Mutational analysis of a minibinder against a bacterial glycosyltransferase

The binder covers an N-terminal strand of its target, a neighbouring helix and the loops that flank them. The target is a bacterial glycosyltransferase, possibly a single domain of it, and the binder is a 93-residue miniprotein.

Target sequence: MLKLMFSVLISVYYNESISYFKKSLDSILYQTLLPAEVVLVKDGILTDDLNCIVKEYSQKYPILKV

Starting design: MSLEEFLNELVRRYPSIKSIKSRVEIIGGYKIIILNVEHDDISAKERREIIRKTIEYFERALEGKGAEKITVRINFRGPGPPMEVVIEIEPHQ

All structures and outcomes here are computed, with each effect judged by comparing predicted interfaces rather than by measurement.

Initially, the binder's fourth strand and its adjoining loops pair with the target backbone between M1 and S11. Binder P81 and M83 contact both the target strand and the target helix, while the binder's second helix presents A44, R47 and R48 to target S27 and its surroundings. Each round mutates the current lead, the best design so far, and only improvements are carried forward.

1. For the E90D variant, the predicted strength of binding persists. Binder E90, in the C-terminal loop, lies against target K3 and forms a salt bridge with it. The shorter aspartate retains only the backbone hydrogen bond, which suggests that the ion pair contributes little.

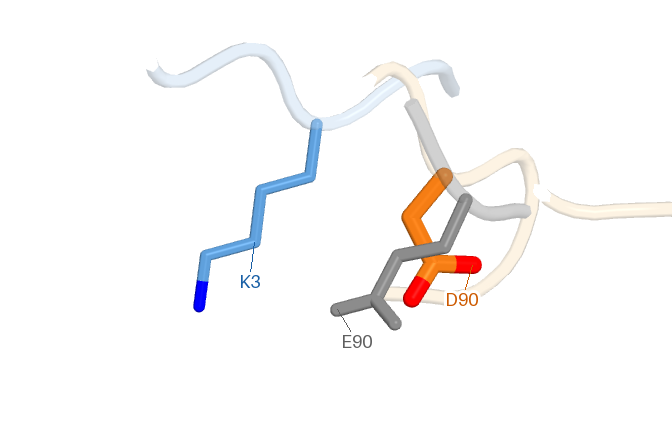
Binder mutation E90D beside target K3, with the old side chain in gray, the new one in orange and target residues in blue. Dashes in these pictures mark polar contacts in a single prediction; the text follows the consensus of the predictions, so the two can differ.

2. The E63F variant is no different from the current lead in predicted binding. Glutamate at this loop position only grazes target L2, and phenylalanine does the same, so the aromatic ring apparently finds little hydrophobic surface to bury.

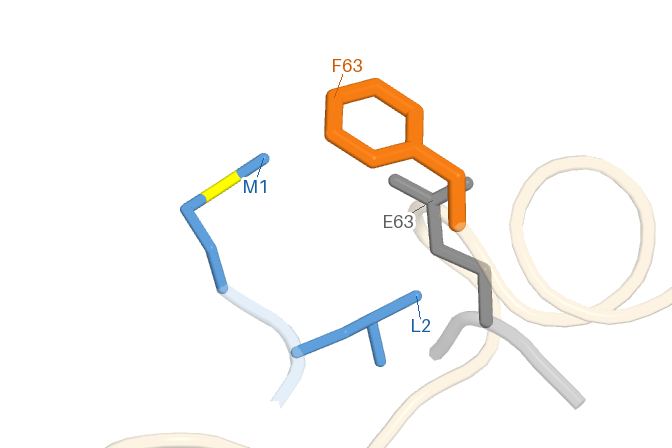
Binder mutation E63F with target M1 and L2.

3. Against the target, the R48H variant is predicted to perform better than the current lead. In the second helix, arginine hydrogen-bonds to the backbone of target D26 and Y30 and rests against S27 and Q31. Histidine gives up those bonds and sits against target Q31 and L33. Nearby, binder A44 gains contact with target D26, binder R52 meets target L33, and binder R47 bonds to target S24. The compact ring may let the helix settle more closely. R48H is carried forward.

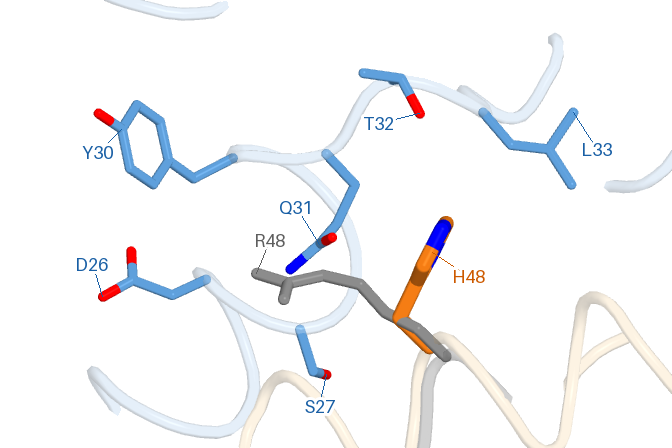
Binder mutation R48H with target D26, S27, Y30, Q31 and L33.

4. A44M, in the binder's second helix, is predicted to strongly disfavor binding. The alanine methyl group fits against target D26 and S27, whereas the methionine variant cannot be placed reliably on the target. A long side chain may simply lack room where the helices meet.

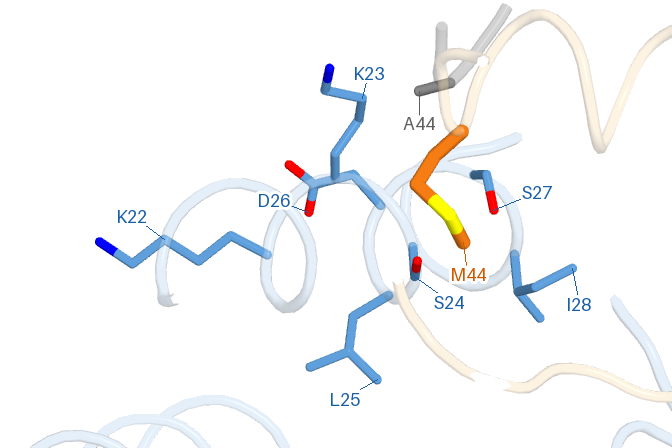
Binder mutation A44M, laid onto the earlier design's pose, with target K22 through I28.

5. With A44N, the binder is expected to bind more weakly than the current lead. Asparagine still touches target S27 but loses D26, and binder R47 and R52 lose their links to target S24 and L33, respectively. New hydrogen bonds, from the binder's I42 backbone to target K23 and from binder H48 to target Q31, do not compensate. Even modest added bulk seems to disturb the seating of the helix.

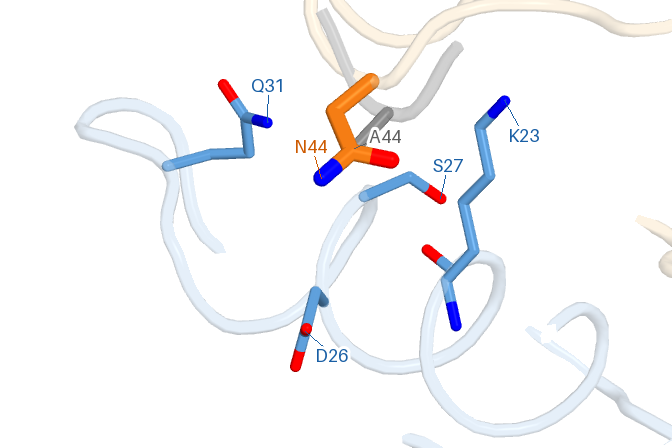
Binder mutation A44N with target K23, D26, S27 and Q31.

6. The P81N variant's predicted affinity is far lower than that of the current lead. Proline, in the loop before the fourth strand, nestles among target I10, E16, F21 and S24. With asparagine, no dependable binding arrangement emerges. The polar, more flexible residue probably sacrifices both nonpolar packing and the loop shape imposed by the ring.

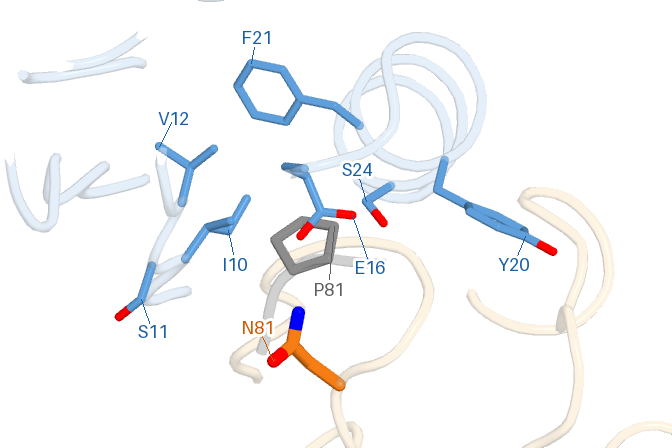
Binder mutation P81N, laid onto the earlier design's pose, with target I10, E16, Y20, F21 and S24.

7. For the I42Y variant, the computed strength of binding holds steady. Isoleucine in this loop only brushes target K23, while tyrosine lies against Y20 and K23 and bonds to the latter through its backbone. However, binder R47 loses its hydrogen bonds to target S24 and S27, so gains and losses may cancel.

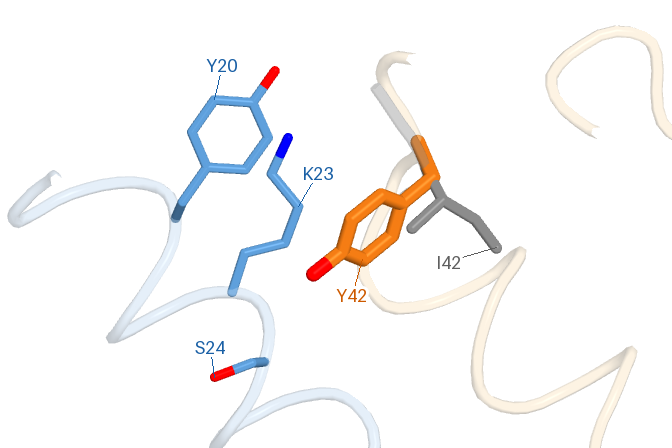
Binder mutation I42Y with target Y20, K23 and S24.

8. The G80L variant is modelled as a much weaker binder than the current lead. The loop glycine makes only marginal contact with target E16 and Y20. Leucine reaches target Y20 and K23, but binder P79 loses its hold on that tyrosine, and binder R47 no longer bonds to target S24 and S27. The loop may need glycine's small size or backbone freedom.

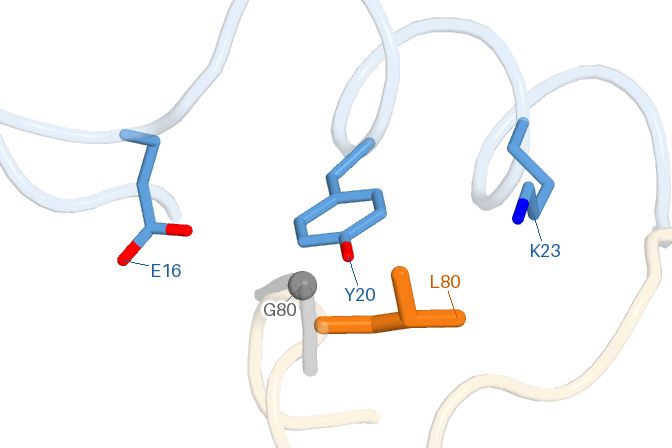
Binder mutation G80L with target E16, Y20 and K23.

9. Against the target, the R47W variant is predicted to perform worse than the current lead. Arginine in the second helix donates hydrogen bonds to target S24 and S27, whereas tryptophan contacts the hydrophobic V8 and I28. Binder I51 and V85 gain packing against target F6, but binder A44, R52 and P82 lose theirs against target D26, L33 and S11, respectively. Hydrophobic bulk appears a poor replacement for a flexible donor facing serines.

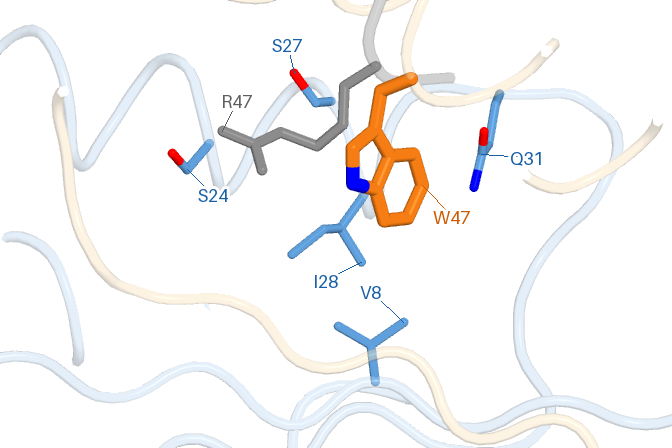
Binder mutation R47W with target V8, S24, S27, I28 and Q31.

10. I89V, just past the binder's fourth strand, is predicted to favor binding. Isoleucine touches target L2 and L4, and valine only L4. Binder I51 now meets target F6, and binder E59 lies against target K3 and bonds to the backbone of target L4. In exchange, binder I55 and V85 part from target L4 and V8, and binder E90 loses its backbone bond to target K3. The smaller residue may permit a better fit of the second helix. I89V joins the lead.

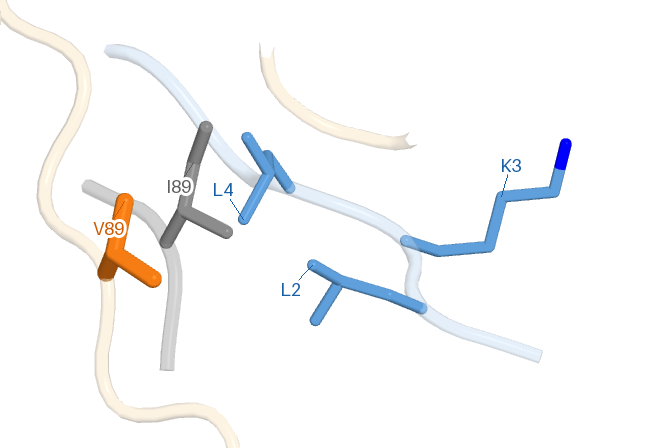
Binder mutation I89V with target L2, K3 and L4.

11. With A44K, the binder is expected to bind far more weakly than the current lead. Lysine keeps alanine's contacts with target D26 and S27. Further away, binder E59 disengages from target K3 and L4, while binder I55, V89 and E90 recover contacts near the target's N-terminus. These exchanges do not clearly explain so large a loss, although crowding at position 44 would fit methionine, asparagine and lysine alike.

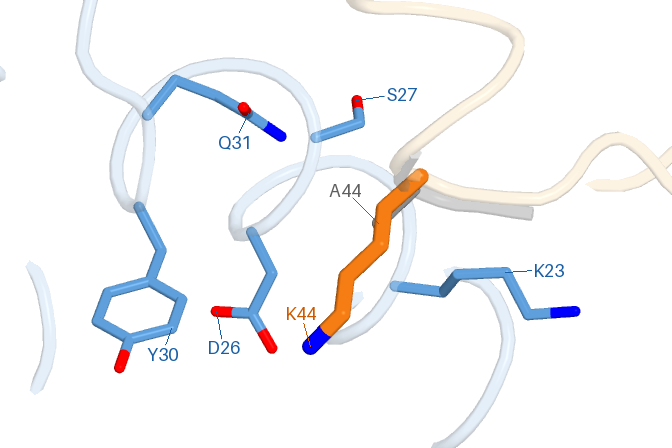
Binder mutation A44K with target K23, D26, S27, Y30 and Q31.

12. Compared with that of the current lead, the P82V variant's computed affinity is much lower. Both residues form a backbone hydrogen bond with target S11, but only the loop proline also rests against target S11 and Y13. Binder I51 and E59 lose the contacts gained in round 10, while binder V85, V89 and E90 regain earlier ones. Proline's rigidity plausibly helps align the start of the fourth strand.

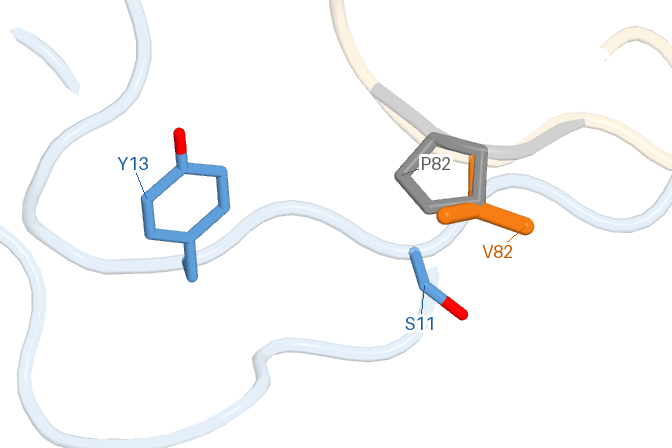
Binder mutation P82V with target S11 and Y13.

13. For the E90P variant, the predicted strength of binding grows. In the current lead, this loop glutamate has no persistent contact with the target, and proline only skims target L4. Direct contacts therefore explain little, though proline may restrain the loop in a suitable shape. As in round 1, the glutamate appears dispensable. E90P is retained.

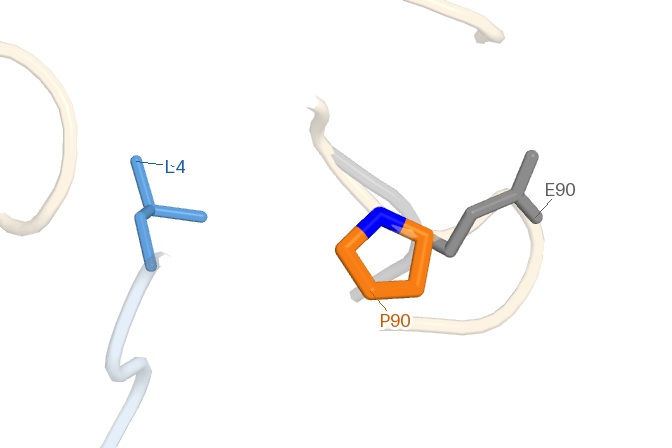
Binder mutation E90P with target L4.

14. The R47S variant is modelled as a far weaker binder than the current lead. Serine scarcely reaches target S27 and makes neither of arginine's hydrogen bonds to S24 and S27. Binder A44 and M83 also separate from target D26 and S24, although binder P90 gains target M5. Taken with R47W, this suggests that the position needs length as well as polarity.

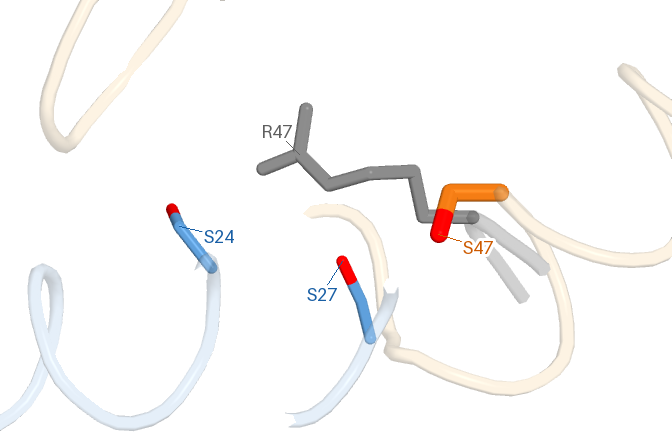
Binder mutation R47S with target S24 and S27.

15. Against the target, the G66D variant is predicted to outperform the current lead. Neither residue at this loop position holds a stable contact with the target, so the effect is probably indirect, perhaps through a change in loop shape. Neighbouring binder A67 now meets target L2, and binder E88 and P90 lie against target M5, while binder E59 and V89 release target L2 and L4, respectively. G66D is kept.

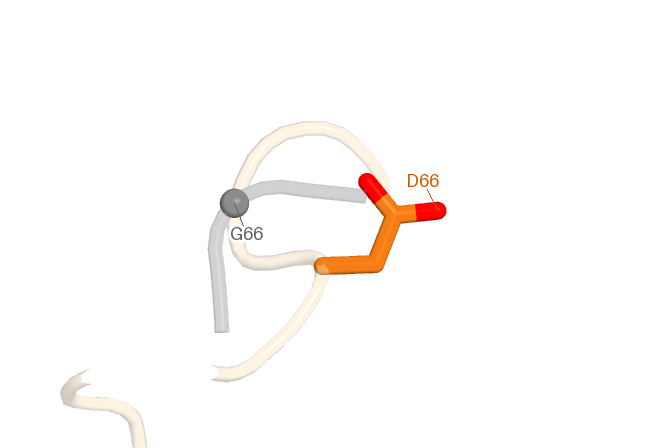
Binder mutation G66D, with no target residue near enough to be drawn.

16. E63Q, in the loop after the binder's second helix, has a neutral influence on predicted binding. In the current lead, glutamate hydrogen-bonds to the backbone of target L2. Glutamine preserves that bond, implying that the negative charge is unnecessary. The lead stays unchanged.

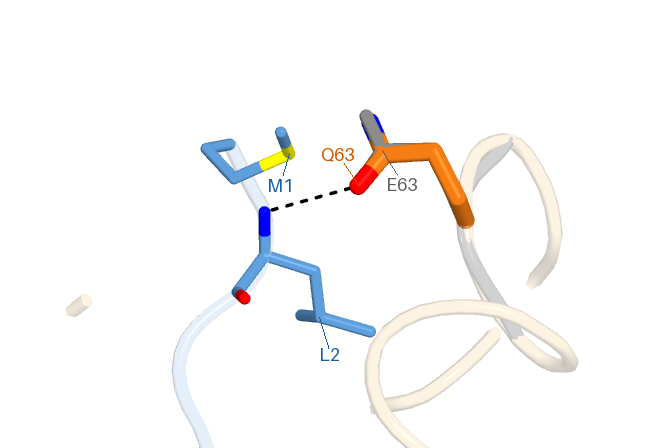
Binder mutation E63Q with target M1 and L2.

The best design overall is R48H/G66D/I89V/E90P. It is predicted to bind far better than the starting design, and its interface is modelled with confidence.

Final design: MSLEEFLNELVRRYPSIKSIKSRVEIIGGYKIIILNVEHDDISAKERHEIIRKTIEYFERALEGKDAEKITVRINFRGPGPPMEVVIEVPPHQ

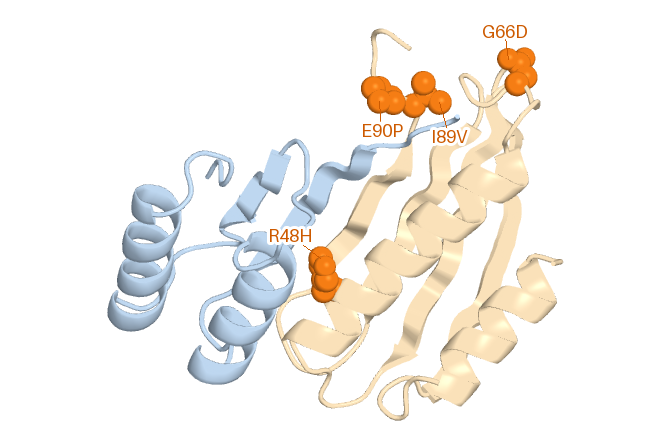
The final complex, with the target in pale blue, the binder in pale orange and side chains that differ from the start as orange spheres.

For this target, the predictions favor a binder that pairs with the exposed strand and seats a helix alongside it. The backbones of binder P82, E84, V86 and E88 bond to target S11, L9, S7 and M5. Nonpolar binder residues I51, I55, M83, V85 and I87 cover target L4, F6, V8, I10 and I28, although their roles are not tested by mutation. In the binder loop leading into the strand, glycine at 80 and prolines at 81 and 82 are strongly preferred to the replacements tried.

On the binder's helix, the predictions favor a small residue at 44, a long hydrogen-bond donor such as arginine at 47, and histidine over arginine at 48. Toward the target's N-terminus, they favor binder valine at 89, proline at 90 and aspartate at 66, probably for their influence on local shape. The changes to avoid are enlarging position 44, making position 47 short or aromatic, and disturbing the glycine-proline-proline loop, even where a substitution offers new contacts of its own.